Side-chain swaps in a minibinder for a Chryseobacterium acyl carrier protein

The target is an acyl carrier protein from an unclassified Chryseobacterium: MTKQEFLAELKENLEIESEFNFDTKLQELEEWDSMTAMVLIGYVSENFDTVLTSDDIESFNTVNDIIEKIGLDKFS

The starting design is a 79-residue minibinder: QEEEEERRRRRRREFRDYYDFIRRNIEKFREPIRRGEASEERRRRFKRIAEILIRFLEKDPDPEARDVIEELRLAIELL

Predicted structure:
Amino acid sequence: MTKQEFLAELKENLEIESEFNFDTKLQELEEWDSMTAMVLIGYVSENFDTVLTSDDIESFNTVNDIIEKIGLDKFS
Amino acid sequence: QEEEEERRRRRRREFRDYYDFIRRNIEKFREPIRRGEASEERRRRFKRIAEILIRFLEKDPDPEARDVIEELRLAIELL
């Protein structure tokens, strides 16, 4: 999965209607809450075999931060 | 096969906090519904998210995942 595909999948699965790109400030989004966190953790576990914690979620400022936590080597 | 089983075991141990996280969020969501304070939009959003979580959990072989699935299904029915 490419980074651009990941961005599109996040927008869809988290149901983000706002403008959404790699530099979007996640914690400023109304849609960024504990419900989106639950989906993100499950999605990343299923697709990247990576376990995110609640501390990880709180540390993310942008989508790039999520990609770095997953590992750049896991993206094509 | 042995390596795959060990990977699954490790994953289940790491995921226990996730099951508790889901359960806490179900309770947080149901409180406003009991008080009649949840909007139609918020109830629909919870239903869609719960359905997504069920899909992920159905792939999880841990028996606790099945318990969480049933809790999510009940929460959807009580919307």
């Amino acid at each position: 999965m490419t980074k651009q595909e990941f961005l599109a999948e996040l927008k869809e699965n988290l149901e983000i209607e706002s403008e959404f790109n790699f530099d979007t400030k996640l914690q400023e989004l109304e849609e960024w809450d504990s419900m989106t966190a639950m989906v993100l953790i499950g999605y990343v576990s299923e697709n990247f075999d990576t376990v995110l914690t609640s501390d990880d979620i709180e540390s993310f400022n942008t989508v790039n931060d999520i990609i770095e936590k997953i590992g750049l080597d896991k993206f094509s | 096969q042995e390596e795959e089983e060990e990977r699954r075991r490790r994953r289940r141990r790491e995921f226990r906090d996730y099951y508790d996280f889901i359960r806490r969020n179900i309770e947080k969501f149901r409180e406003p519904i009991r008080r009649g304070e949840a909007s139609e939009e918020r109830r629909r959003r919870f239903k869609r998210i719960a359905e997504i979580l069920i899909r992920f959990l159905e792939k999880d072989p841990d028996p606790e995942a099945r318990d969480v699935i049933e809790e999510l299904r009940l929460a959807i029915e009580l919307l």

The site centres on the target helix from S34 to E46, where M35, M38, V39, I41 and G42 form a nonpolar surface. Nearby target loops add V51 and the acidic E15, D33 and D49. The binder meets this site with its first two helices.

All structures and outcomes here are model predictions, not experimental results. Each variant is built on and compared with the reference, the best design so far.

How would you describe the impact of D17P on binding? Negligible, the prediction says, so the reference stays. Neither side chain at this first-helix position makes steady contact with the target. Elsewhere, binder Y18 loses its hydrogen bond to target G42, while binder F15 gains contact with target I41 and binder F56 with target V39.

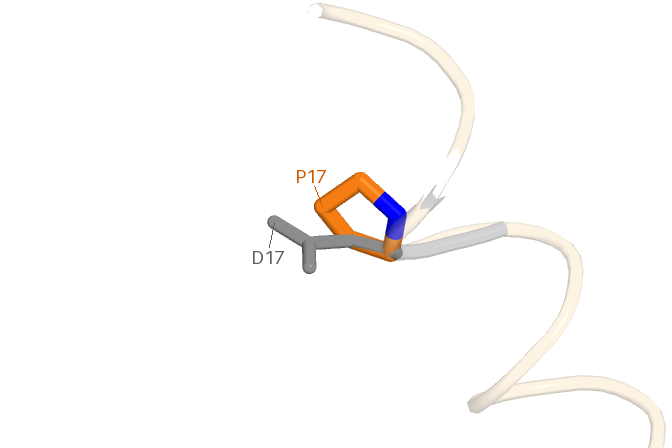
D17P, with no target residue near enough to draw; close-ups show the old side chain in gray, the new in orange and target residues in blue. Throughout, dashed lines are the polar contacts of just the one model drawn; the text follows the consensus of the predictions, so the two can differ.

Does the K28Q + I52M variant gain or lose affinity? Neither; predicted affinity is about conserved, and the pair is dropped. Position 28, in the first helix, has no lasting target contact before or after. In the second helix, methionine at 52 keeps isoleucine's contact with target V39 and also reaches N13 and E15, without evident benefit.

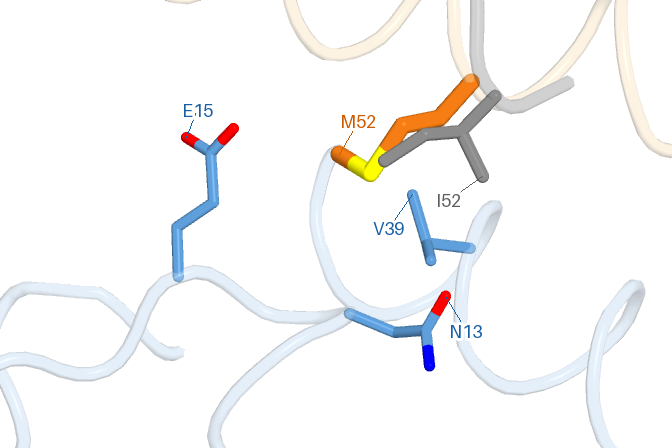
I52M beside target N13, E15 and V39.

What does Y18L do to the interaction? It is predicted to loosen it, so tyrosine stays. From the first helix, Y18 lies against target M38, I41 and G42 and hydrogen-bonds to the backbone of M38 and G42. Leucine lacks both ring and hydroxyl, a plausible cause, though the variant cannot be placed reliably and its contacts are unknown.

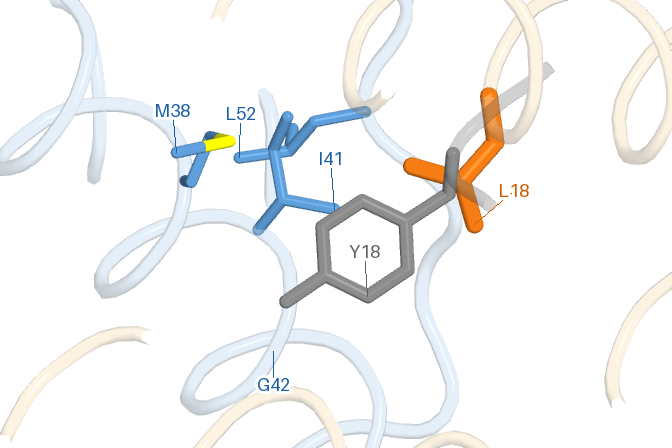
Y18L with target M38, I41, G42 and L52.

What is the outcome of L53Y for complex formation? It is predicted to be strongly disfavoured, and leucine is retained. L53, in the second helix, rests on target M38 and V39. A long ring with a polar tip may not fit this nonpolar spot, but there is no trustworthy pose of the variant to confirm that.

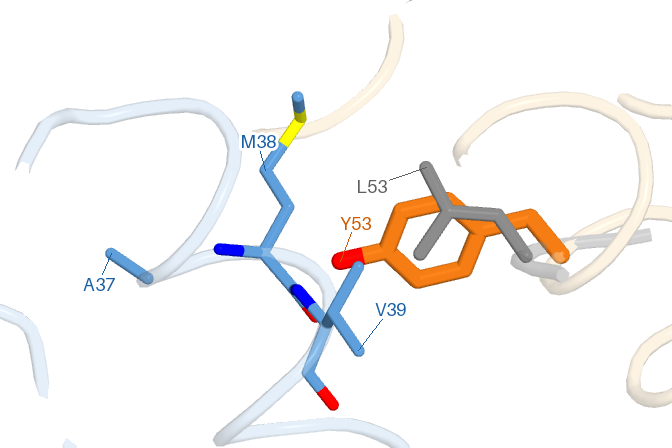
L53Y laid onto the reference's pose, with target A37, M38 and V39.

Weaker or stronger: the binder with K28L? Neither, as modelled, and the swap is set aside. Like lysine, leucine at this first-helix position finds no steady partner on the target, so its nonpolar surface probably goes unused.

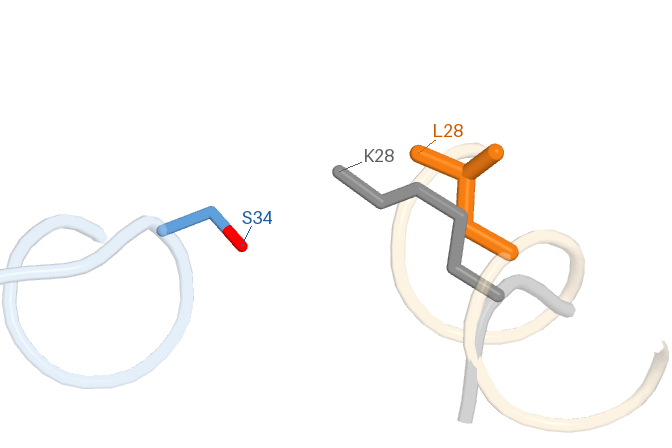
K28L with target S34.

In which direction does F15L push binding? Upward, by prediction, and this variant becomes the reference. Phenylalanine in the first helix touches target S45 and V51; leucine keeps only V51, while binder F56 gains contact with target V39. The smaller side chain may let the helices settle better, although that same F56 contact appeared with D17P without an overall gain.

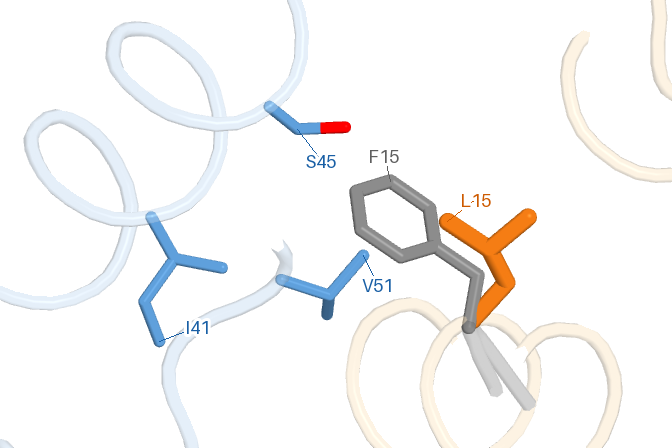
F15L with target I41, S45 and V51.

What impact does F56W have on binding? A negative one, as computed, so phenylalanine stays. In the second helix, F56 spans target V39, G42 and Y43, whereas tryptophan touches only G42. Binder L15 also loses target V51, and binder I52 loses target V39, suggesting that the larger ring disturbs the fit of both helices.

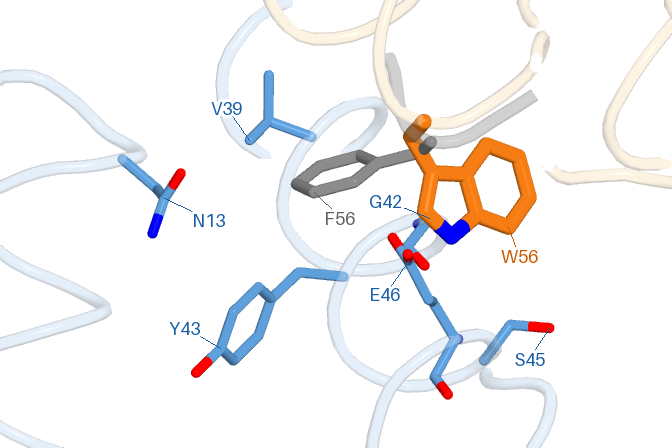
F56W with target residues including V39, G42, Y43 and E46.

Is affinity gained or lost with R42Y? Neither is expected, and the reference stands. Arginine at this second-helix position has no steady target contact, while tyrosine reaches target M35. Binder R45, F46 and I49 already meet that methionine, so further cover may add little.

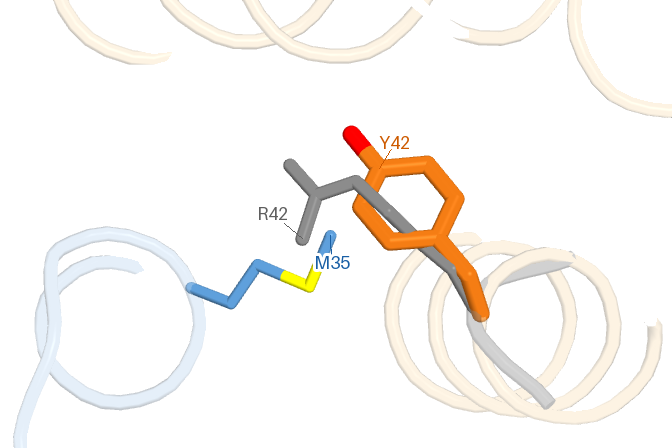
R42Y beside target M35.

What happens to the interaction with F21R? It loosens greatly in the prediction, and the swap is discarded. F21, in the first helix, covers target S34, A37, M38 and I41. Of these, arginine keeps only M38, adding a hydrogen bond to target S54. Other first-helix residues gain contacts, but binder R45 comes away from target M35 and binder F56 from target V39. A flexible, charged side chain seems a poor substitute for a ring on this largely nonpolar patch.

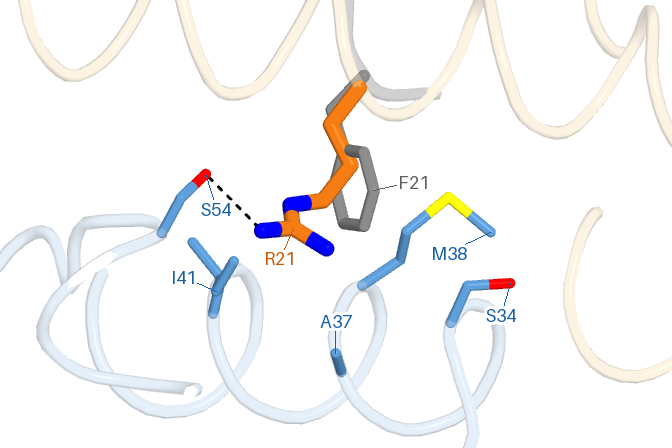
F21R with target S34, A37, M38, I41 and S54.

How does complex formation respond to I52K? It is predicted to be strongly favoured, and the swap joins F15L in the new reference. Lysine keeps this second-helix position's contact with target V39, reaches N13 and forms a salt bridge with E15, although binder R45 loses its hydrogen bond to the backbone of target E31. Methionine reached the same residues in a variant that gained nothing, so charge is the likely difference: lysine offers a hydrocarbon stem to the valine and a positive tip to the glutamate.

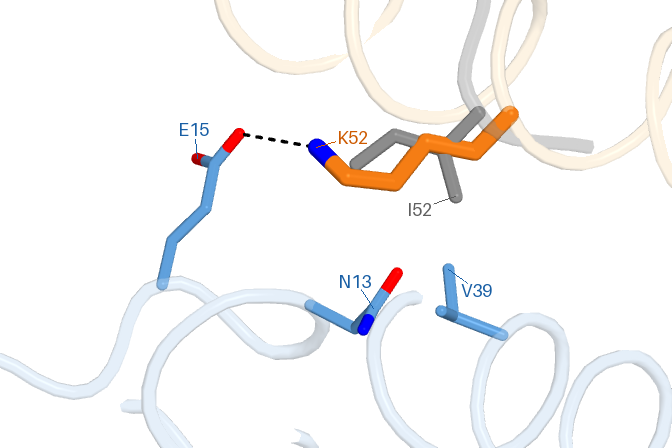
I52K beside target N13, E15 and V39.

Is the binder weaker or stronger with I49K? Much weaker, as modelled, so isoleucine stays. I49, in the second helix, sits on target M35 and V39. Lysine keeps both and hydrogen-bonds to target T36 and the backbone of L14, and binder R45 gains hydrogen bonds too. However, binder L53 and F56 both lose target V39. The new polar bonds probably cannot repay the lost packing and the cost of placing a charge among nonpolar groups.

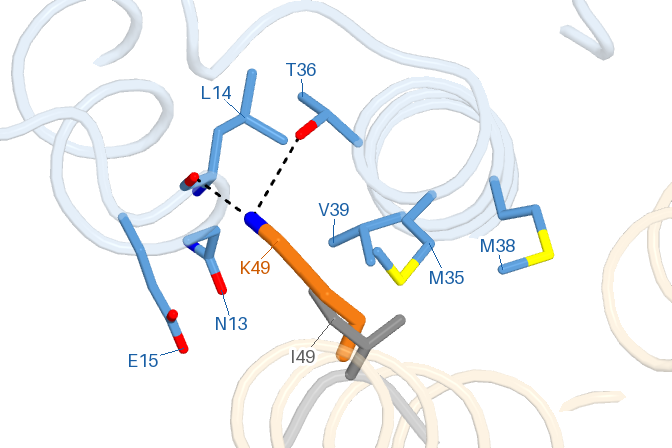
I49K with target residues including L14, M35, T36 and V39.

Which way does D17P push binding now that the reference carries F15L + I52K? Downward, by prediction, and it is not kept. Position 17 still has no steady target contact with either residue, so the contacts do not explain the result. Proline can strain a helix, but why it costs more in this background is unclear.

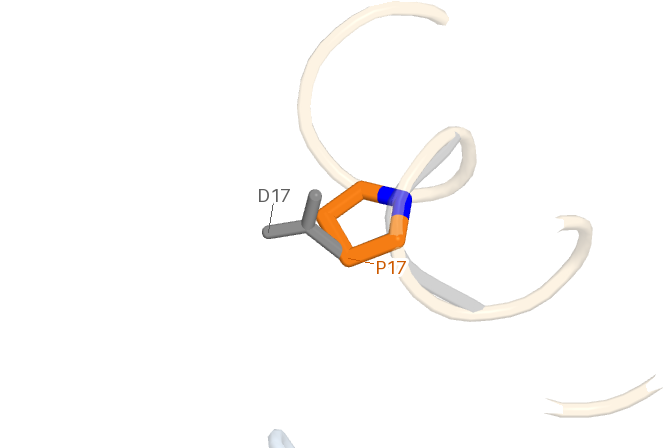
D17P, with no target residue close enough to be shown.

How would you describe the effect of K59Q + E77R on binding? Negligible in the model, and the reference is unchanged. K59, in the second helix, lies against target E46 and forms a salt bridge with it, while glutamine only grazes it. Position 77, in the third helix, has no lasting target contact either way. The salt bridge appears dispensable, unless the swaps offset each other.

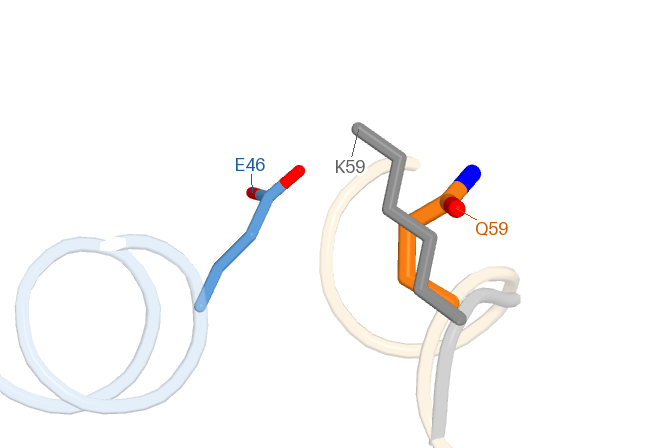
K59Q beside target E46.

Does the F21W variant gain or lose affinity? It loses predicted affinity, so phenylalanine remains. Tryptophan holds on to target S34, A37 and I41 but gives up M38, and binder F56 loses its contact with target E46. Taken with F21R, this suggests that the patch suits phenylalanine's size and shape as well as its nonpolar character.

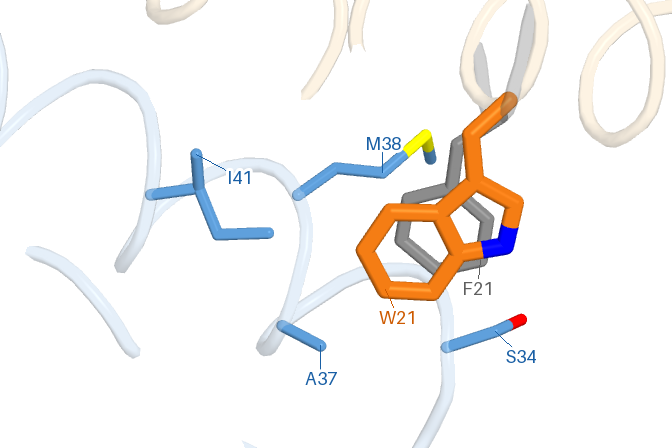
F21W with target S34, A37, M38 and I41.

What does F56M do to the interaction? Nothing notable; it is predicted to hold, and the swap is not carried forward. Methionine still covers target V39, G42 and Y43, though neither it nor binder K59 now packs against target E46. Binder R45 regains its hydrogen bond to target E31. Since tryptophan fared worse, fitting this surface seems to matter more than being aromatic.

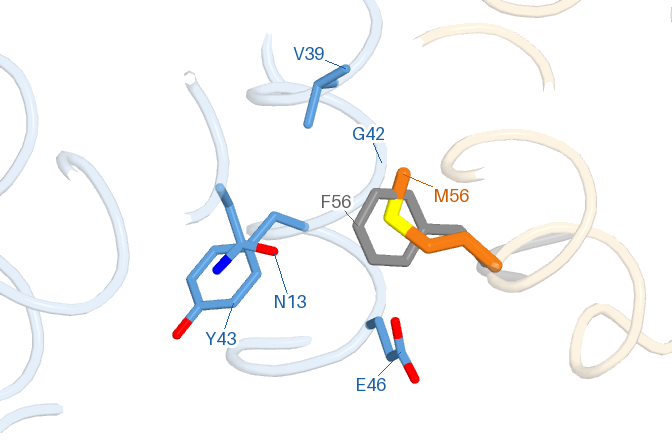
F56M with target N13, V39, G42, Y43 and E46.

What is the outcome of N25E + P32R for complex formation? It is predicted to be favoured, and both first-helix swaps enter the reference. Glutamate at 25, like asparagine, hydrogen-bonds to target S34 and touches M38. Position 32 makes no steady target contact before or after, and binder F29 loses target M35. The contacts do not account for the gain. A charged hydrogen-bond acceptor or the removal of a helix proline could help, but neither swap is tested alone.

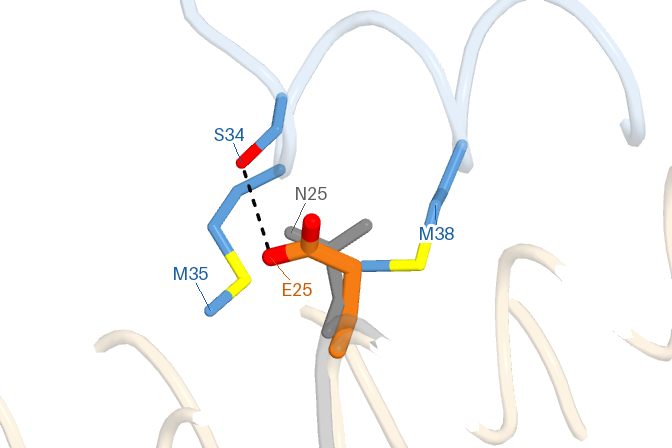
N25E with target S34, M35 and M38.

The best design overall carries F15L + N25E + P32R + I52K and is predicted to bind far better than the start, with a confidently modelled interface: QEEEEERRRRRRRELRDYYDFIRREIEKFRERIRRGEASEERRRRFKRIAEKLIRFLEKDPDPEARDVIEELRLAIELL

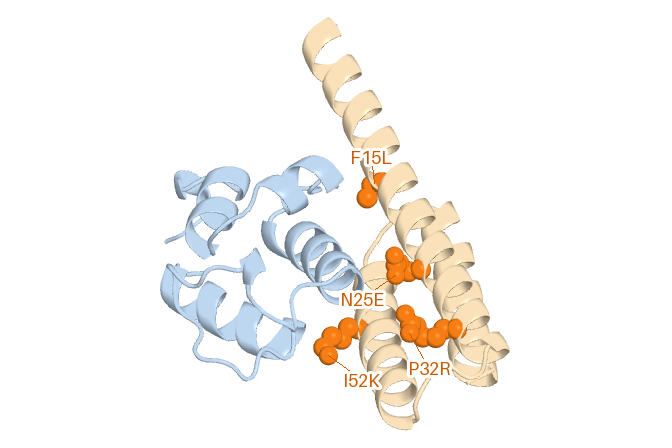
The final complex, with the target in pale blue, the binder in pale orange and side chains that differ from the start as orange spheres.

The predictions favour a binder with a closely fitted, largely nonpolar core over the target helix. Binder Y18 supplies a ring and hydrogen bonds to the target backbone, and binder F21 covers the patch around target M38 and I41. Binder I49 and L53 lay aliphatic side chains over target M35, M38 and V39. Binder position 56 accepts phenylalanine or methionine, and position 15 prefers leucine to phenylalanine against target V51.

At the rim, the predictions favour lysine at binder position 52, spanning target V39 and E15, and binder E25 and R32 as a pair. They disfavour positive charge at binder positions 21 and 49, tryptophan at 21 and 56, tyrosine at 53 and leucine at 18, while proline at 17 is neutral at best. Extra contacts alone are not enough: the favoured designs preserve the core's fit and place positive charge where it meets an acidic partner at the edge.